# Reshaping a minibinder against a DUF7684 protein, side chain by side chain

The target was a DUF7684 domain-containing protein from Pseudomonadota.

Target sequence: MPNPAEYLHLRPESPLPPVTAQAPYRAVAVIDAEVSWSWQVELSNWLVRSGCLYMMAWGLNCSSWDDSVDVANIEQFEPANIPEDKFVMTTWHADKPLSEAFWFSKNCASHPVVKLDRIVVIHIAAEAREKELLTAYREA

Starting binder sequence: NERSEEAYEKLKASNVISVKALSFGGYWHTVYETESGKVFVMAASKIPGTPPVFAELEDLYEVALELGYSEEEAEEIVKRVEELLKQ

A model of the two together, with the target as the first chain:
Amino acid sequence: MPNPAEYLHLRPESPLPPVTAQAPYRAVAVIDAEVSWSWQVELSNWLVRSGCLYMMAWGLNCSSWDDSVDVANIEQFEPANIPEDKFVMTTWHADKPLSEAFWFSKNCASHPVVKLDRIVVIHIAAEAREKELLTAYREA
Amino acid sequence: NERSEEAYEKLKASNVISVKALSFGGYWHTVYETESGKVFVMAASKIPGTPPVFAELEDLYEVALELGYSEEEAEEIVKRVEELLKQ
Repeated sequence: MPNPAEYLHLRPESPLPPVTAQAPYRAVAVIDAEVSWSWQVELSNWLVRSGCLYMMAWGLNCSSWDDSVDVANIEQFEPANIPEDKFVMTTWHADKPLSEAFWFSKNCASHPVVKLDRIVVIHIAAEAREKELLTAYREA
Repeated sequence: NERSEEAYEKLKASNVISVKALSFGGYWHTVYETESGKVFVMAASKIPGTPPVFAELEDLYEVALELGYSEEEAEEIVKRVEELLKQ
């Protein structure tokens, strides 16, 4: 049985959940709102620290989210090299439908050394759309 | 770049049945086997900020040269991908 996708709604500029020990995961970041750069950096660090090893960005300024997560991954281990089992894979899916990012997550987003059984839809938005997004993920 | 986009579109039109990966040189390589028997490889740079490059397996040697691998390295990545597929 495939694992169901998890959903996390994050309002721009709001406090982030505490980091807890959980299995590593892949994330589709659905960027549905503009955010301050400082909050984007904070969330990027949170993703890396919380165990995200594959982040697929879709939405507003999605290529910048790819960049900020890459920087967060590097800075976590600076000046050392990133261990292979802590290297965060990142992609962005500009000018494509959300269904393609979800398809990529389901079919393509394999980490080279860590099995990623958890999938989290990180929804950055003023309002939650949990049922709509999880249905879209399942149907992609 | 056009080759990469074409390979990605073909992968998207395929039914992926196996996903494997390996590290070689400056790239992570993800290997996709499809139901039809076509094989695709995605090369992701270990240097942040570059998009991944997609290739059909039969083009991998040439794509590796374009990524900056030497001829010897291009031969080696093809060999390693083929070995990975036998697992």

Nothing was measured in a laboratory: every structure and outcome here was a computational prediction.

## Tyrosine in place of Leu11, leucine in place of Ala21

The first mutant put tyrosine in place of Leu11 in the binder's first helix and leucine in place of Ala21 in its first strand. It greatly underperformed the starting design in silico, so that design remained the template, the best version so far and the basis for the next mutant.

Leu11 had grazed the target's Trp103 and Cys108, while Ala21 had rested against target Pro112. The mutant could not be placed reliably on the target. Crowding by either larger side chain was a possible cause.

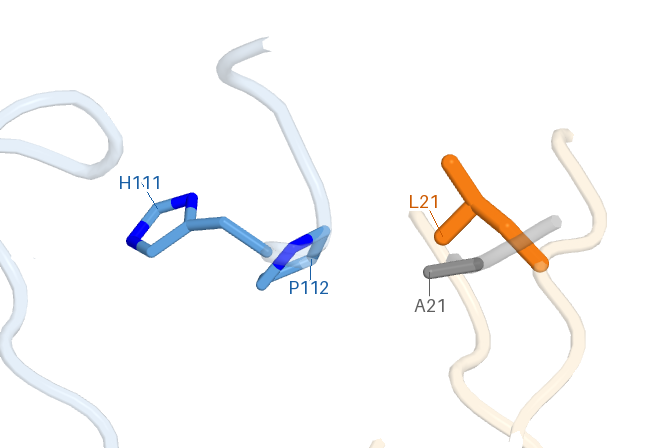
Leucine in place of Ala21 near target His111 and Pro112, with the old side chain gray, the new one orange and target residues blue. Each close-up shows one of several predicted models, with close polar atoms joined by dashes; only those that persist from model to model count as bonds in the text.

## Arginine in place of Ser23, phenylalanine in place of Ala44

Arginine in place of Ser23 in the first strand, with phenylalanine in place of Ala44 in the third, was predicted to be advantageous. Both entered the template.

The small original residues had only skimmed the target. Arg23 now formed a salt bridge with target Glu84, and the Phe44 ring lay against the target's Phe87, Met89 and Thr90, a largely hydrophobic patch. Elsewhere, binder Glu9 and Lys46 gained salt bridges to target Lys96 and Asp70, respectively, while binder Pro48 left target Asp70 and Ile74. Neither substitution could be credited alone.

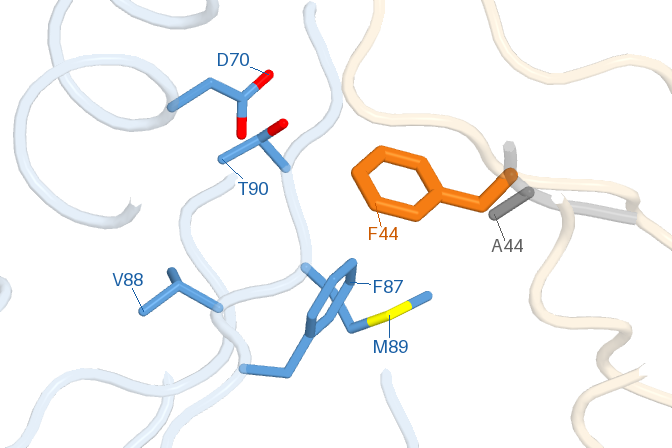
Phenylalanine in place of Ala44, with target Phe87, Met89 and Thr90.

## Alanine in place of Phe44, glutamine in place of Arg80

Alanine in place of Phe44, paired with glutamine in place of Arg80 in the third helix, was expected to hurt. Position 80 had no lasting contact with the target in either form, whereas Ala44 gave up the ring's packing. Losing the ring was therefore the likelier cause.

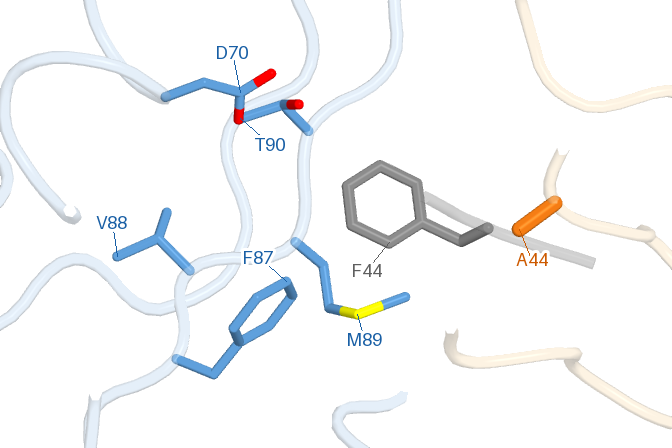
Alanine in place of Phe44, with target Phe87, Met89 and Thr90.

## Leucine in place of Thr50

Leucine in place of Thr50, in a binder loop, was predicted to be tolerated, with no clear change. Both side chains merely brushed target Trp92, so the added hydrophobic surface apparently found little to cover. The template kept threonine.

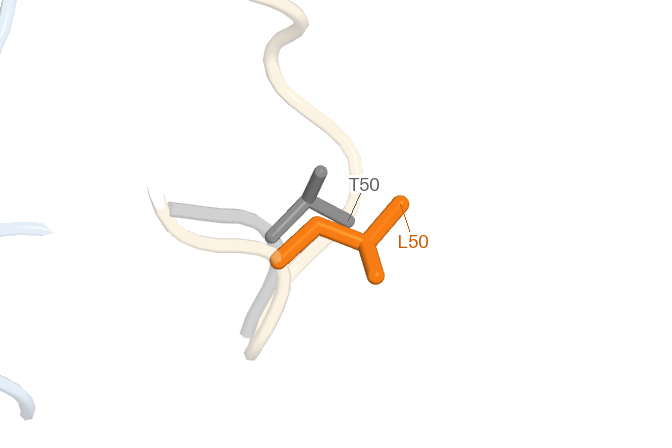
Leucine in place of Thr50, with no target residue near enough to draw.

## Serine in place of Ala21

The mutant with serine in place of Ala21 outperformed the template in silico and replaced it. Serine sat against target Pro112 just as alanine had. Its small, polar side chain may have suited this spot beside a target loop, but no new hydrogen bond appeared, and the contacts did not explain the gain.

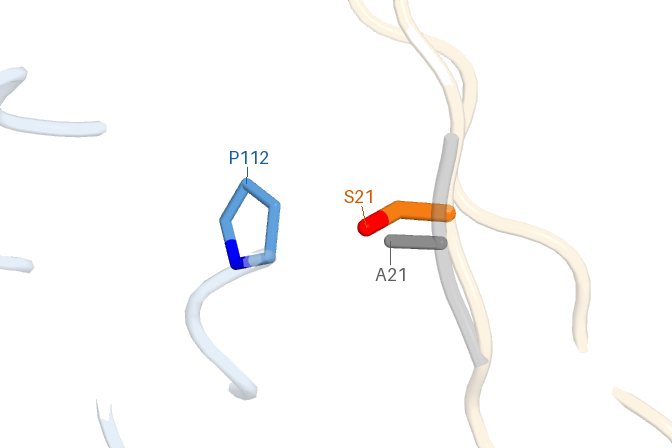
Serine in place of Ala21, beside target Pro112.

## Valine in place of Ser21

Valine in place of Ser21 was predicted to be damaging. Contact with target Pro112 persisted, and binder Glu5 even gained a salt bridge to target Lys96, so the contacts offered no clear cause. A preference for small side chains here would fit both this mutant and the earlier one containing Leu21.

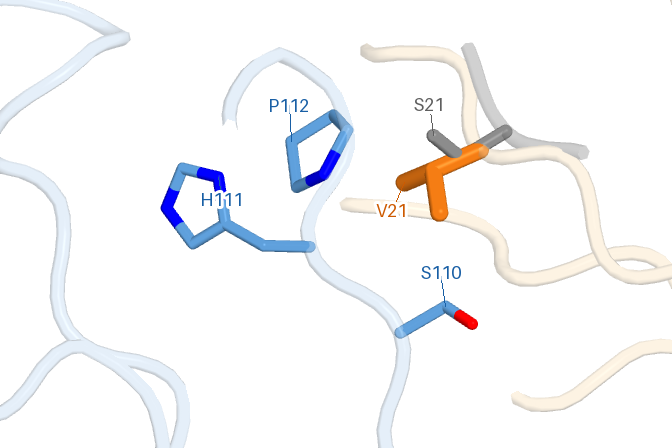
Valine in place of Ser21, with target Ser110, His111 and Pro112.

## Glycine in place of Lys12, lysine in place of Val19

Glycine in place of Lys12 in the first helix, together with lysine in place of Val19 in the first strand, underperformed in silico.

Lys12 had leaned on the target's Trp103 and formed a salt bridge with its Glu100, whereas glycine hardly reached Trp103. Lys19 kept valine's contact with target Ser110, added target Cys108 and hydrogen-bonded to the backbone of target Asn107. Binder Tyr8 also reached target Lys96. Removing a side chain, and introducing a residue that tends to loosen helices, may have outweighed these gains, though the substitutions were not tested separately.

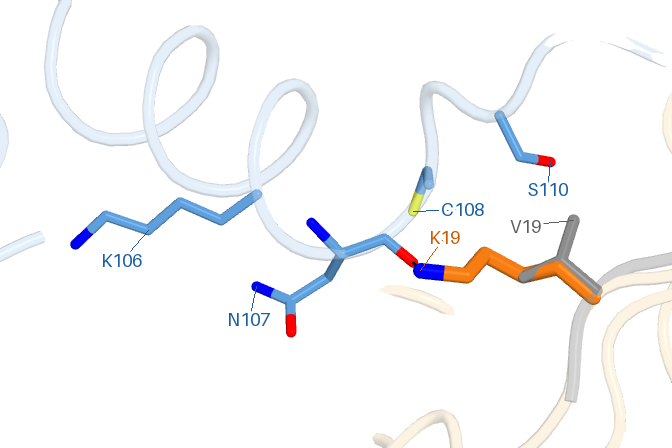
Lysine in place of Val19, with target Asn107, Cys108 and Ser110.

## Phenylalanine in place of Trp28

In the second strand, phenylalanine in place of Trp28 was expected to hurt. The smaller ring still met the target's Phe87 and Pro112 but exchanged target Glu84 for Met89. Tryptophan's broader ring probably spanned these target loops better.

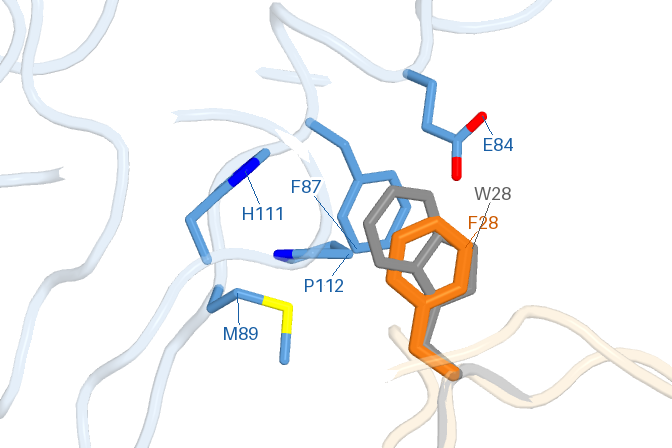
Phenylalanine in place of Trp28, with target Glu84, Phe87, Met89 and Pro112.

## Valine in place of Pro51

Valine in place of Pro51 was predicted to be tolerated but brought no gain, so proline stayed. Either loop residue nestled against target Trp92, suggesting that a compact nonpolar side chain sufficed without proline's rigidity.

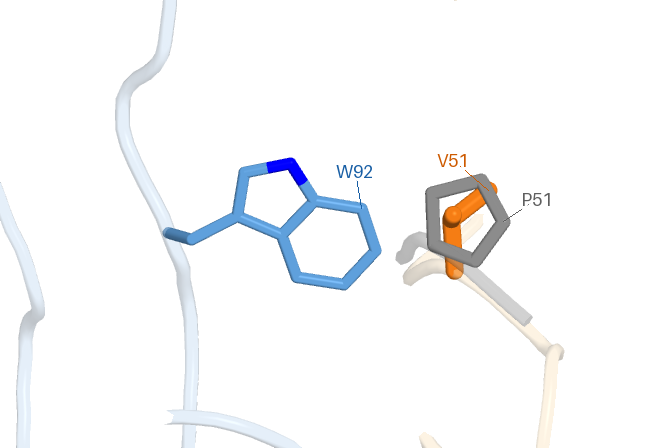
Valine in place of Pro51, beside target Trp92.

## Valine in place of Tyr8, methionine in place of Phe54

Combining valine in place of Tyr8 in the first helix with methionine in place of Phe54 in the fourth strand was predicted to be damaging.

Tyr8 had hydrogen-bonded to target Glu100 and lain against Trp103 and Phe104 on the same target helix, and binder Phe54 had also met Phe104. Valine made only glancing contacts, and methionine held none. Binder Leu11, Met42 and Pro52 picked up target Trp103, Phe104 and Thr91, respectively, but apparently could not make up for the missing rings.

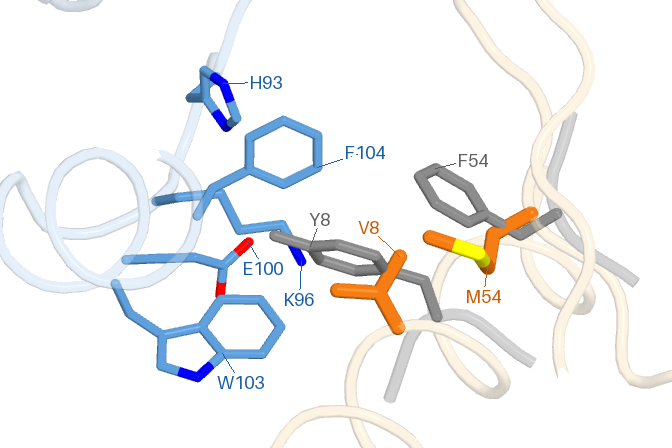
Valine in place of Tyr8 and methionine in place of Phe54, with target Glu100, Trp103 and Phe104.

## Leucine in place of Phe44

Leucine in place of Phe44 underperformed in silico. It retained target Met89 but lost the target's Phe87 and Thr90. Hydrophobicity alone seemed insufficient on a patch that a broad, flat ring covered more fully.

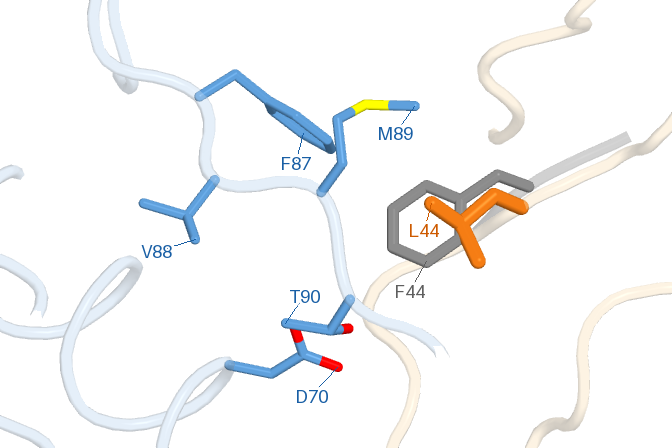
Leucine in place of Phe44, with target Phe87, Met89 and Thr90.

## Valine in place of Met42

Valine in place of Met42, in the third strand, was expected to hurt severely. Methionine had only lightly touched the target's Tyr54, Met89 and Phe104. Valine lost those contacts, and nearby binder Phe44 parted from target Phe87 and Thr90. The long, flexible methionine may therefore have helped seat its neighbor, a reminder that light contact need not mean a dispensable residue.

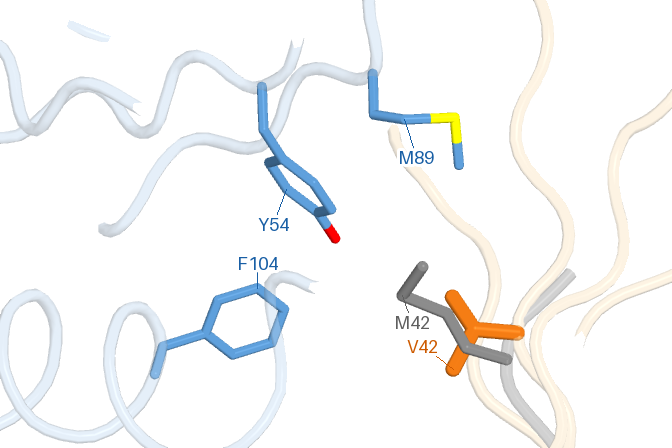
Valine in place of Met42, with target Tyr54, Met89 and Phe104.

## Arginine in place of Lys46

Arginine in place of Lys46, in a binder loop, was predicted to be damaging. Lysine had formed a salt bridge with target Asp70 and hydrogen bonds with the target's Asn73 and Val88 backbone, while running along its Ile74, Ile82 and Phe87. Arginine kept only the Phe87 contact. Despite the same charge, its wide guanidinium group probably could not occupy the site of lysine's compact amino group.

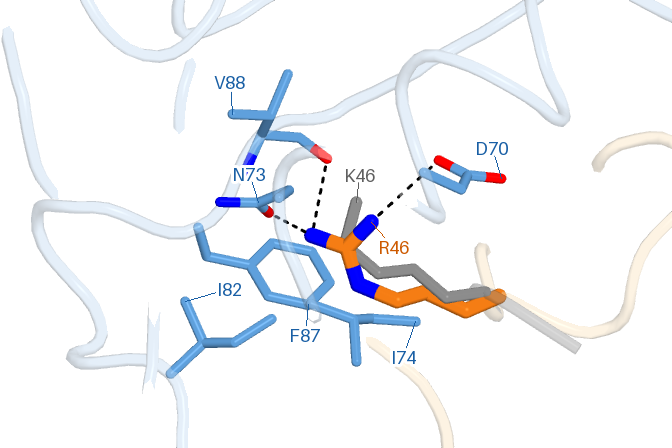
Arginine in place of Lys46, with target Asp70, Asn73, Phe87 and Val88.

## Aspartate in place of Phe44, tyrosine in place of Pro48

A mutant with aspartate in place of Phe44 and tyrosine in place of loop residue Pro48 underperformed by a wide margin in silico. Asp44 scarcely reached target Thr90, and Tyr48 lost proline's faint contact with target Asp67. A negative charge likely suited the hydrophobic patch poorly, although the loop substitution may have contributed.

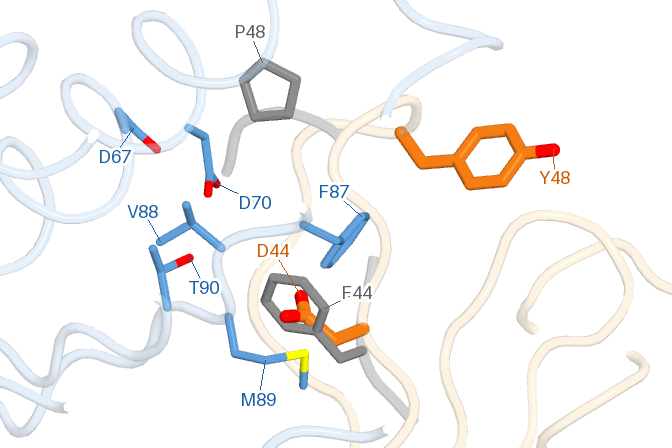
Aspartate in place of Phe44 and tyrosine in place of Pro48, with target Asp67, Phe87, Met89 and Thr90.

## Histidine in place of Phe44

Histidine in place of Phe44 was expected to hurt. Its ring stayed against the target's Phe87 and Met89 and hydrogen-bonded to both the side chain and backbone of target Thr90. Those bonds may not have repaid the cost of stripping water from a more polar ring.

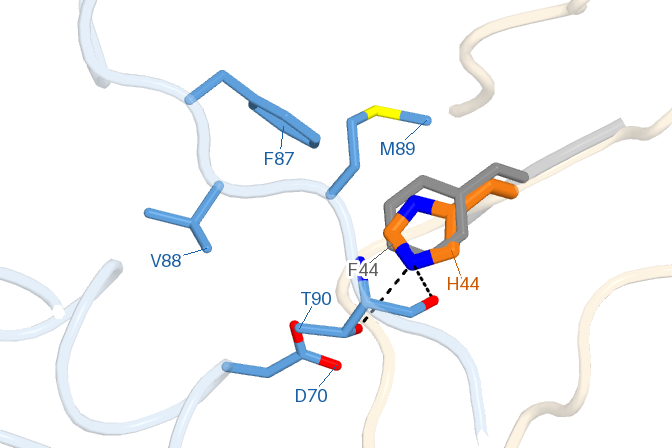
Histidine in place of Phe44, with target Phe87, Met89 and Thr90.

## Lysine in place of Tyr8

Lysine in place of Tyr8 underperformed in silico. It made a salt bridge to target Glu100 but abandoned the target's Trp103 and Phe104, and binder Lys12 lost its packing against Glu100. Binder Glu5, Leu11 and Met42 gained contacts with target Lys96, Trp103 and Phe104, respectively. Even so, tyrosine's combination of ring and hydroxyl seemed to suit this helix better than a charge pair.

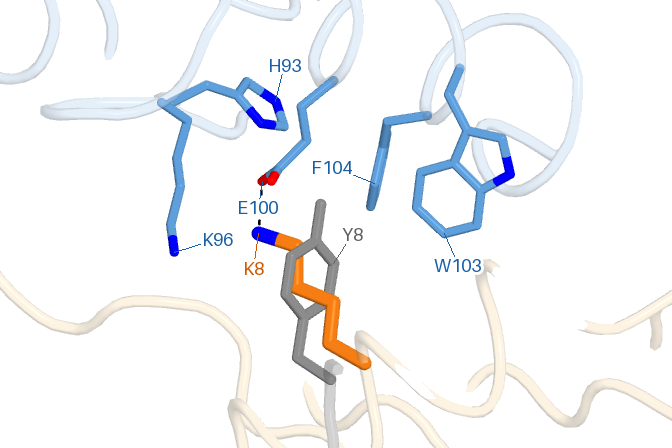
Lysine in place of Tyr8, with target Glu100, Trp103 and Phe104.

## Phenylalanine in place of Lys12

Phenylalanine in place of Lys12 was predicted to be advantageous and joined the template. It gave up the salt bridge but still lay against the target's Glu100 and Trp103, while binder Tyr8 reached target Lys96 and binder Pro52 reached target Thr91. Together with the earlier glycine mutant, this suggested that covering Trp103 mattered more here than carrying a charge.

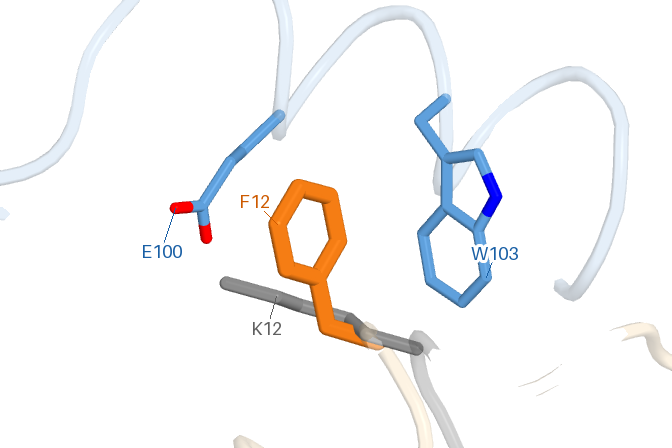
Phenylalanine in place of Lys12, with target Glu100 and Trp103.

## Serine in place of Tyr32

Serine in place of Tyr32, in the second strand, was predicted to be highly damaging. Tyrosine had pressed against target Cys108 and hydrogen-bonded to its backbone, which serine's hydroxyl was presumably too short to reach. Binder Tyr8 also lost target Lys96 and Phe104, and binder Trp28 lost target Glu84. New contacts from binder Leu11, Val16 and Val19 to the target helix suggested a wider shift in the interface.

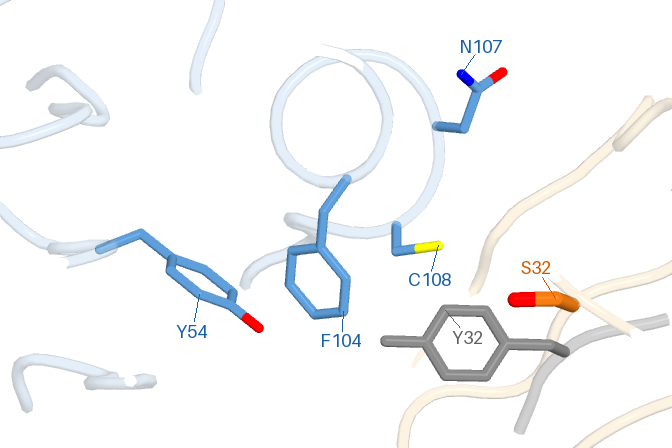
Serine in place of Tyr32, with target Phe104, Asn107 and Cys108.

## The final design

The best design carried phenylalanine in place of Lys12, serine in place of Ala21, arginine in place of Ser23 and phenylalanine in place of Ala44. It far outperformed the starting binder in silico, with a confidently predicted interface.

Final binder sequence: NERSEEAYEKLFASNVISVKSLRFGGYWHTVYETESGKVFVMAFSKIPGTPPVFAELEDLYEVALELGYSEEEAEEIVKRVEELLKQ

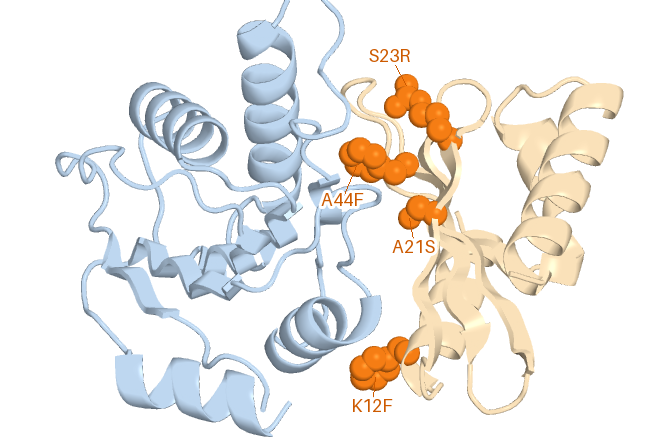
The final complex, with the target pale blue, the binder pale orange and side chains that differ from the start as orange spheres.

## What this target wants from a binder

The predictions favored aromatic binder residues along the target helix from Glu100 to Cys108: phenylalanine at 12, and tyrosines at 8 and 32 that both packed and hydrogen-bonded. Binder Phe54 also met this helix, although it was never changed alone.

Around the target's Phe87 and Met89, they favored tryptophan at binder position 28, phenylalanine at 44 and methionine at 42. Lysine at 46 suited the polar site at target Asp70, and serine at 21 did best beside target Pro112. Binder Arg23's own contribution remained uncertain, while loop positions 50 and 51 each tolerated a nonpolar replacement.

The predictions argued against shrinking the aromatic side chains, shortening Met42, adding bulk at 21 or treating arginine as equivalent to Lys46. They also disfavored trading a well-seated ring for a new salt bridge or hydrogen bond.